Seminar notes: mutating a nanobody against a DUF6869 domain protein

The target is a DUF6869 domain-containing protein from Microbulbifer.

Target sequence: MWEFESGDPRRDQYEWVEDIEYEFVYEKPNEALDLILTIMNFSQSNAIKEVLAAGPLEQVLAQHGPKIIERVERLAQEDEKFAGLLGGVWKNSMASDVWVRVQNVWDRSGWDGNA

Starting nanobody, numbered straight along the chain: EVQLLESGGGLVQAGDSLRLSCAASGRTSSISRMGWFRQAPGKEREFVAAISLTRGKTYYADSVKGRFTISRDNAKNTVYLQMNSLKPEDTAIYYCAARFALRGRSGGNYTFVDYWGQGTQVTVSS

The predicted pose of the binder on its target:
Amino acid sequence: MWEFESGDPRRDQYEWVEDIEYEFVYEKPNEALDLILTIMNFSQSNAIKEVLAAGPLEQVLAQHGPKIIERVERLAQEDEKFAGLLGGVWKNSMASDVWVRVQNVWDRSGWDGNA
Amino acid sequence: EVQLLESGGGLVQAGDSLRLSCAASGRTSSISRMGWFRQAPGKEREFVAAISLTRGKTYYADSVKGRFTISRDNAKNTVYLQMNSLKPEDTAIYYCAARFALRGRSGGNYTFVDYWGQGTQVTVSS
Repeated sequence: MWEFESGDPRRDQYEWVEDIEYEFVYEKPNEALDLILTIMNFSQSNAIKEVLAAGPLEQVLAQHGPKIIERVERLAQEDEKFAGLLGGVWKNSMASDVWVRVQNVWDRSGWDGNA
Repeated sequence: EVQLLESGGGLVQAGDSLRLSCAASGRTSSISRMGWFRQAPGKEREFVAAISLTRGKTYYADSVKGRFTISRDNAKNTVYLQMNSLKPEDTAIYYCAARFALRGRSGGNYTFVDYWGQGTQVTVSS
């Protein structure tokens, strides 16, 4: 169900996500991933974790999956925090082979059990 | 549901200008941003430009910065892409896209929904 309408103050809390997406994700996918890791490591907020997964991380995989999937796999295997963040990603428009590889390395604990 | 109607494509020569339009109709009050992507034959779709409808901030791919300008009509749900100094490498099908922010999280998943236009062809001859 849609819960945000025009003028809703909660829409403004996502403006930093737009900046990351348009300034990094589409043209600088490895720099986007560096920034995602930086934000992940400095934040203790579940809200930021959820937005980071559903926003820039999901988008960089959707837009540039084949280019970055090997790095994503290594990060998830070496860093439990990143594997957990990756667990919040949905398929979106990802290539099917990228999606399978994501699912092989992610940690879904702490996210909904039925996604 | 949202419908996106693109117009303004055509055949031009290098150095020419074109202006693309994208009119949104239907359930438009929840659109948070609109933008343009393009796809050349045999290539992946790539980002061109976007505008945040909540903040008015504009974003551009590096390859079009300084040449293309995205804008919106305050009175209509229409965005424009002014394309100046066109080059043959700008040849592509240009797609309008609109993005909605879905449901705020309350222990659940967060997601985005995209709507796409049919595309309009831009061809720049050398």

Every structure and every effect on binding described here is computed, a reasonable guess from a prediction model and not a laboratory measurement.

Round 1. We begin in CDR3 with T111→R. Once this mutation is made, the interaction with the target is predicted to be strengthened. In the starting design, T111 packs only on the target's W90. R111 packs on W2, A54 and W90, forms a salt bridge with E58, and its side chain hydrogen-bonds to the backbone of G88. The new charge pair with E58 may help, but the whole pose also shifts, so the gain can't be pinned on that one contact. R111 is carried forward.

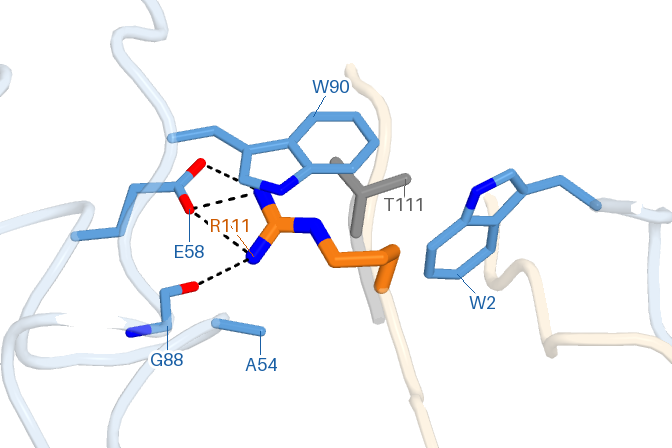
T111→R, with the old side chain in gray, the new one in orange and the target's W2, A54, E58, G88 and W90 in blue. Here and below, any dashes link polar atoms that lie close in one sampled model; a bond that most other predictions lack is treated as absent in the text.

Round 2. Still in CDR3, the mutation is R99→I. This variant's binding to the target is predicted to fall far below the best design so far. R99 forms a salt bridge with the target's E21. With I99, the model no longer settles on a confident placement, so there are no new contacts to read. The likely reason is charge: isoleucine is neutral and greasy, and cannot pair with an acidic residue. R99 stays.

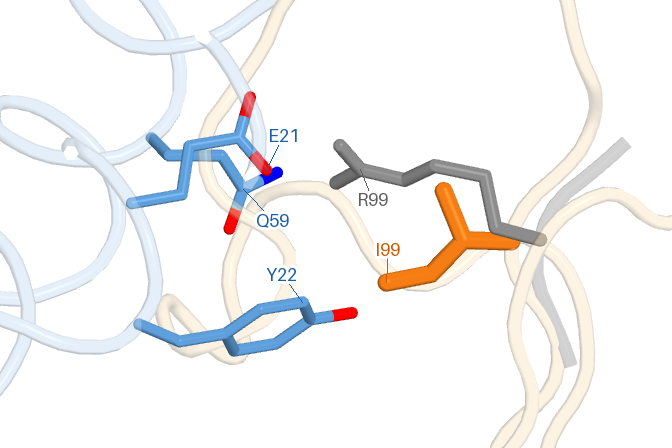
R99→I, laid onto the earlier design's pose, near the target's E21, Y22 and Q59.

Round 3. Next is G104→L, also in CDR3. Per the model, it probably does not alter affinity for the target. G104 has only slight contact with the target's M1 and W2, whereas L104 packs on W2 and W90. Meanwhile the binder's N109 moves its packing from W2 to W111. The extra greasy contact looks useful on paper, yet it brings no predicted gain, and the contacts don't say why. G104 is kept.

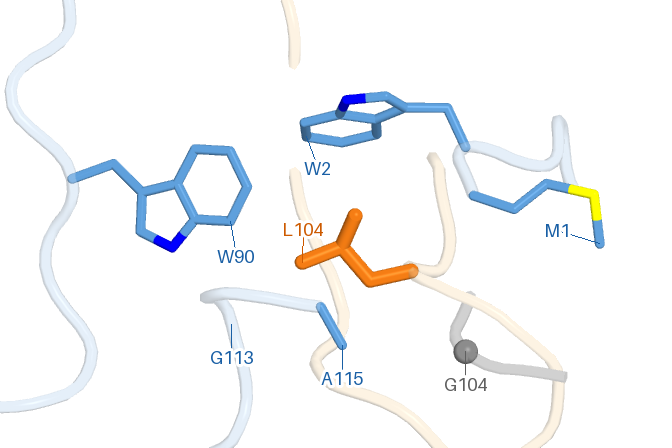
G104→L, near the target's M1, W2, W90, G113 and A115.

Round 4. Three mutations come together: I31→T in CDR1, and G104→H and N109→R in CDR3. The affinity they confer is predicted to exceed that of the best design so far. Position 31 has no steady target contact before or after. H104 packs on the target's M1 and W2, and its side chain hydrogen-bonds to the backbone of M1. N109 packs on W2 and uses its own backbone to hydrogen-bond E50; R109 packs on W2, W111 and D112 and forms a salt bridge with D112. Elsewhere, the binder's R33 swaps its salt bridge from E21 to D19, and S52 loses its hydrogen bond to E18. The new polar and charged contacts may contribute, but this round can't divide the credit. All three mutations are carried forward.

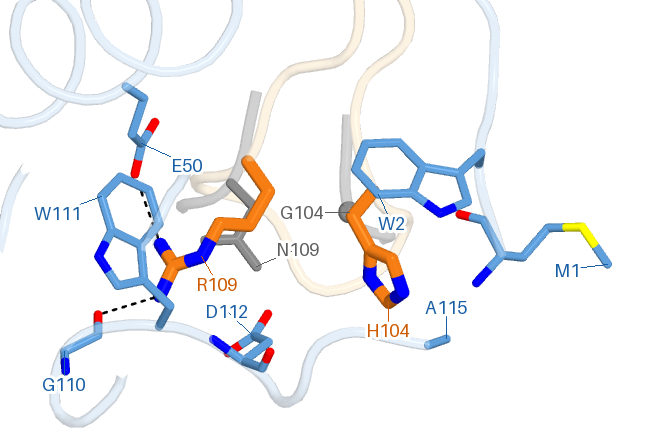
N109→R and G104→H, near the target's M1, W2, E50, G110, W111, D112 and A115.

Round 5. Now a single mutation at one of those positions, H104→V. Once it is made, the interaction with the target is predicted to be undermined. V104 packs on the target's W90, but the histidine's packing on M1 and W2 and its hydrogen bond to the M1 backbone are gone. The neighboring R105 also loses its contacts with M1, and R109 no longer packs on W2. Valine's side chain cannot hydrogen-bond, which plausibly explains part of the drop. H104 stays.

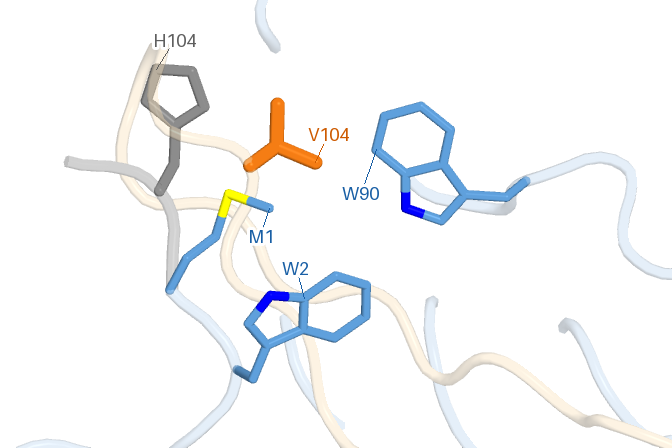
H104→V, near the target's M1, W2 and W90.

Round 6. In CDR1, the mutation is R33→S. This variant's predicted binding to the target outperforms the best design so far. R33 has plenty to do: it packs on the target's E18 and Y22, forms salt bridges with E18 and D19, and hydrogen-bonds to the backbone of E15. S33 keeps only Y22, by packing and a hydrogen bond. But around it, the binder's S52 hydrogen-bonds to E18, R55 forms a salt bridge with E18, and Y59 packs on E18. Perhaps the smaller side chain leaves E18 free for these neighbors. There are losses too, including R103's salt bridge with E5. S33 is carried forward.

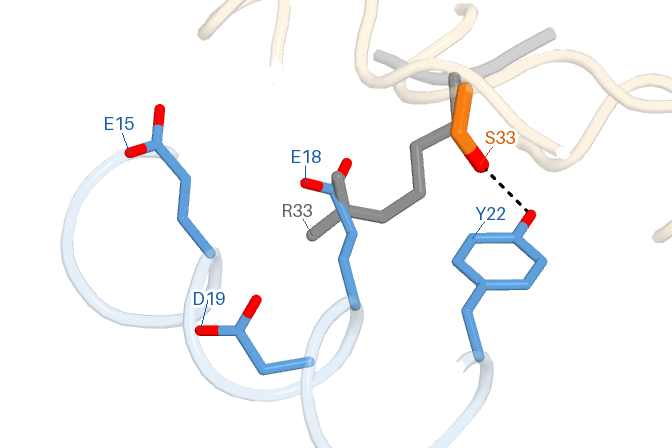
R33→S, near the target's E15, E18, D19 and Y22.

Round 7. Three mutations again: S30→T in CDR1, with R105→Y and R111→L in CDR3. Per the model, this combination probably lowers affinity for the target, and by a large margin. S30 packs on the target's F4. R105 forms a salt bridge with E3, packs on M1 and E3, and shares a backbone hydrogen bond with M1. R111 holds E58, the G88 backbone and the nearby W2, A54 and W90. With the changes, no placement is confident. Two positive charges facing acidic residues disappear at once, a plausible cause, but the round doesn't separate the three. None is kept.

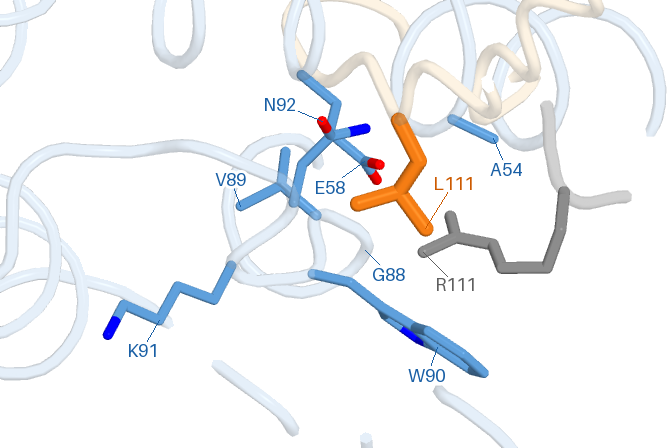
R111→L, laid onto the earlier design's pose, near the target's A54, E58, G88, V89, W90, K91 and N92.

Round 8. The mutations are T54→R in CDR2, and F100→Q and Y110→L in CDR3. The affinity they confer is predicted to exceed that of the best design so far. T54 has only slight contact with the target's R11 and E15; R54 packs on E15 and forms salt bridges with D12 and E15. Q100 gives up F100's packing on F4. Y110 packs on Y14 and V51, while L110 packs on those two and E50, and its backbone hydrogen-bonds to E50. The binder's R103 also gains a salt bridge with E50, though R55 loses one with E15. A positive charge suits the acidic patch at D12 and E15, but no single mutation can claim the improvement. All three are carried forward.

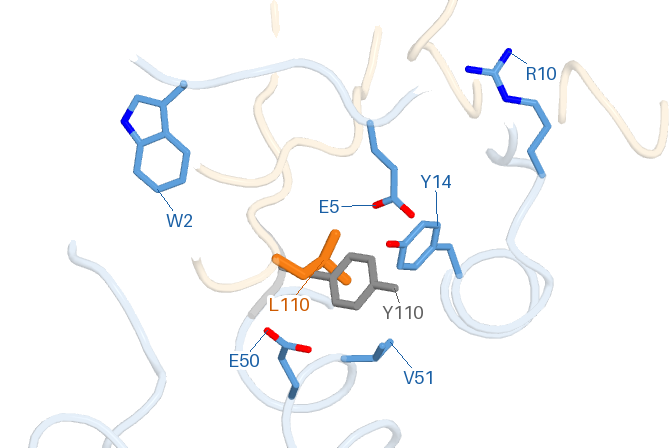
Y110→L, near the target's W2, E5, R10, Y14, E50 and V51.

Round 9. Back in CDR3, R111→T restores the starting residue at this position. Once it is made, the interaction with the target is predicted to be preserved, about as in the best design so far. R111 packs on the target's W2 and W90 and forms a salt bridge with E58; T111 has only slight contact with W2. In this later design, the other contacts may be enough to cover the lost charge pair. R111 stays.

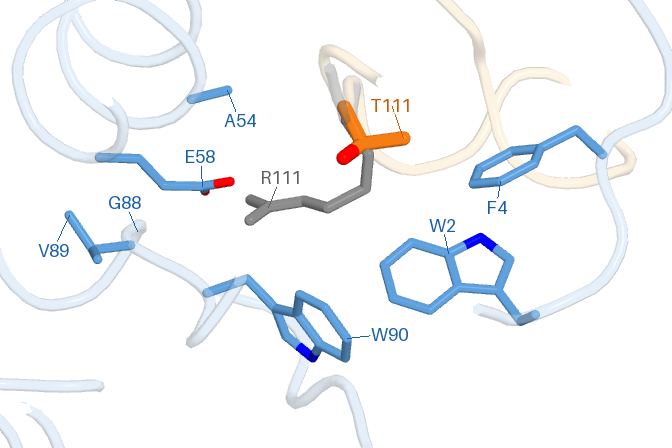
R111→T, near the target's W2, F4, A54, E58, G88, V89 and W90.

Round 10. Three mutations: R27→I in CDR1, S52→D in CDR2 and R99→E in CDR3. The combined variant's predicted binding to the target falls far short of the best design so far. R27 has only slight contact with the target's F4, S52 hydrogen-bonds to E18, and R99 forms a salt bridge with E21 and packs on Q59. The changed design has no confident placement. Two of the new residues are acidic and would sit by acidic target residues, so repulsion is a fair suspicion, and round 2 already shows position 99 to be sensitive. None is kept.

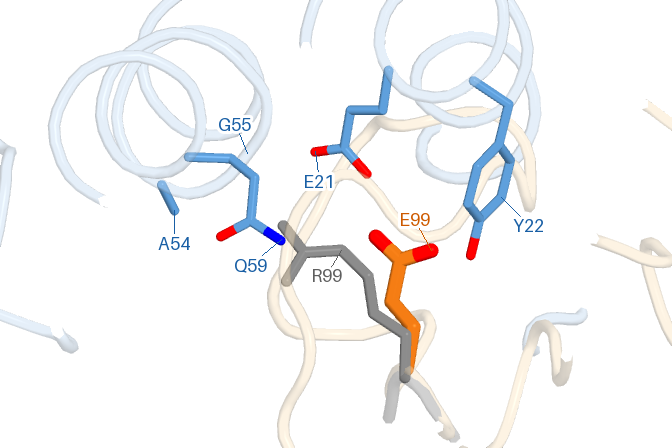
R99→E, laid onto the earlier design's pose, near the target's E21, Y22, A54, G55 and Q59.

Round 11. The mutations are S33→T in CDR1, and R105→H and R111→N in CDR3. Per the model, together they probably lower affinity for the target, again by a large margin. S33 packs on and hydrogen-bonds to the target's Y22, R105 packs on M1 and E3, and R111 packs on W2 and W90 and pairs with E58. Confidence in the placement is lost, so the contacts can't show which change is responsible. The best design is unchanged.

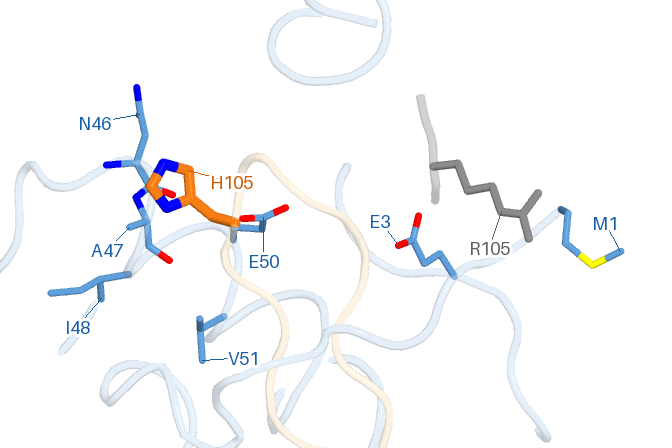
R105→H, laid onto the earlier design's pose, near the target's M1, E3, N46, A47, I48, E50 and V51.

Round 12. A conservative swap in CDR3, L102→I. The affinity it confers is predicted to be about equal to that of the best design so far. L102 packs on the target's F4; I102 has no steady contact. Packing on W2 is reshuffled: the binder's M34, L53 and N74 gain it, while H104 and R111 lose it. These exchanges may roughly cancel. L102 stays.

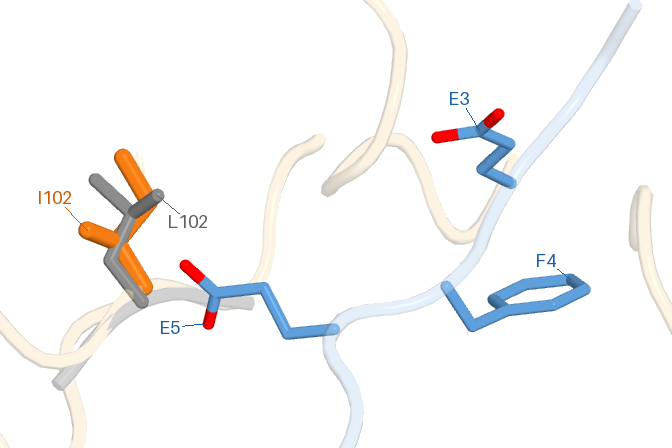
L102→I, near the target's E3, F4 and E5.

Round 13. Here S33→T from round 11 is made alone. Once it is in place, the interaction with the target is predicted to be preserved, about as in the best design so far. T33 keeps S33's packing and hydrogen bond to Y22 and adds packing on E18. The two side chains are both small and carry a hydroxyl, which fits the similar result. So this mutation alone doesn't account for round 11's collapse. S33 stays.

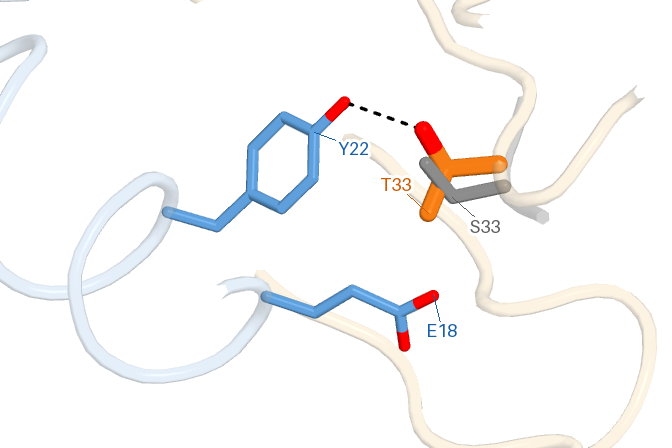
S33→T, near the target's E18 and Y22.

Round 14. Three mutations: S29→F in CDR1, and L102→Y and R105→P in CDR3. The variant's predicted binding to the target roughly parallels the best design so far. F29 packs on the target's S6, where S29 has no steady contact. Y102 packs on E3 as well as F4. P105 keeps R105's packing on E3 but loses M1. Small gains and losses may offset one another. The best design is unchanged.

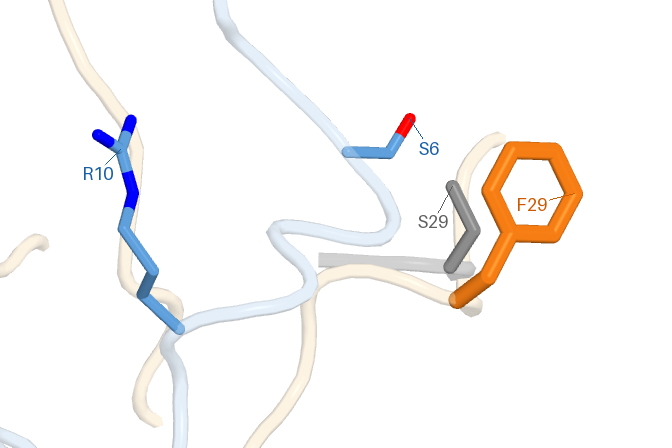
S29→F, near the target's S6 and R10.

Round 15. The mutations are Y59→W in CDR2, and L102→Y and D114→P in CDR3. Per the model, the trio probably lowers affinity for the target. W59 keeps Y59's packing on the target's E18, D19, Y22 and E23 but loses the hydrogen bond to D19. D114 hydrogen-bonds to Q59; P114 has no steady contact. Y102 packs on M1 and W2 instead of F4. The two lost hydrogen bonds are the likelier suspects, since L102→Y is tolerated in round 14's company, but neither is tested alone. None is kept.

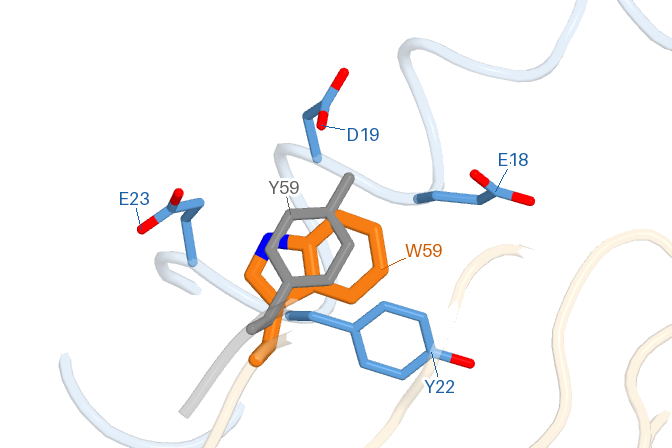
Y59→W, near the target's E18, D19, Y22 and E23.

Round 16. One more look at position 111, with R111→Q. The affinity it confers is predicted to be about equal to that of the best design so far. Q111 still packs on the target's W90 but loses W2 and the salt bridge with E58. The binder's R103 gains a hydrogen bond to Y14, and R109 packs on W90. As in round 9, the rest of the interface may compensate. R111 stays.

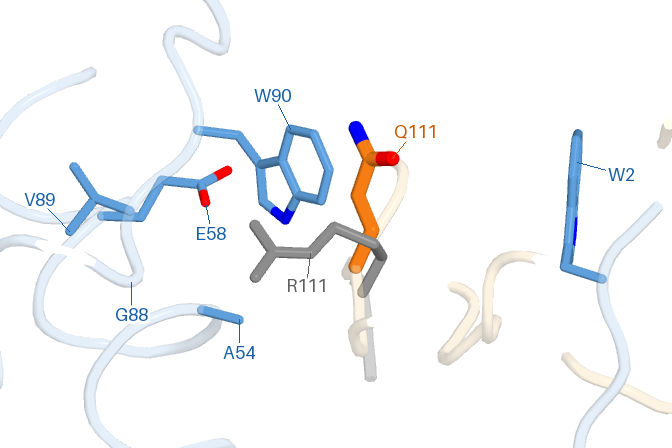
R111→Q, near the target's W2, A54, E58, G88, V89 and W90.

So the overall best is the design that emerges from round 8, predicted to bind far better than the starting nanobody.

Final sequence: EVQLLESGGGLVQAGDSLRLSCAASGRTSSTSSMGWFRQAPGKEREFVAAISLRRGKTYYADSVKGRFTISRDNAKNTVYLQMNSLKPEDTAIYYCAARQALRHRSGGRLRFVDYWGQGTQVTVSS

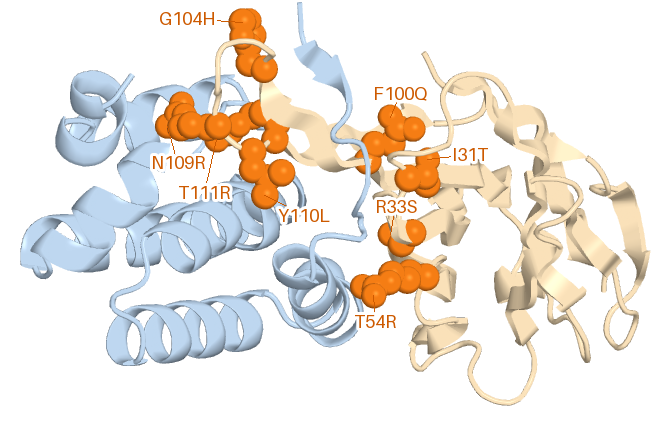
The whole final complex, target in pale blue and binder in pale orange, with the side chains that differ from the start as orange spheres.

What does this target want from a binder? The predictions favor positive charge against its acidic surface. R99, facing E21, is the clearest case: isoleucine alone is predicted to be ruinous, and glutamate appears only in a combination that fails. In CDR2, R54, R55 and K57 face D12, E15, E18, D19 and E23, though R54 arrives with two other mutations and the other two are never varied.

Position 33, beside Y22, favors a small hydroxyl side chain: serine is predicted to beat arginine, and threonine matches serine. Position 104, near M1 and W2, favors histidine over valine, while leucine gains nothing over the original glycine. At 59, tyrosine is the safer choice for its hydrogen bond to D19, with the doubt that tryptophan is tried only in company. R109 and L110 also arrive in groups, so their own worth is open.

Position 111 is more forgiving than it first looks. Arginine helps early, yet threonine and glutamine later cost nothing noticeable. Position 102 tolerates isoleucine, and tyrosine in one of two combinations.

What to avoid, on these predictions, is removing the charge at 99. Placing acids opposite E18 and E21 also looks risky, as does changing several CDR3 contact residues at once. And a longer list of contacts is no guarantee: R33 touches more of the target than S33, and is still predicted to be the weaker choice.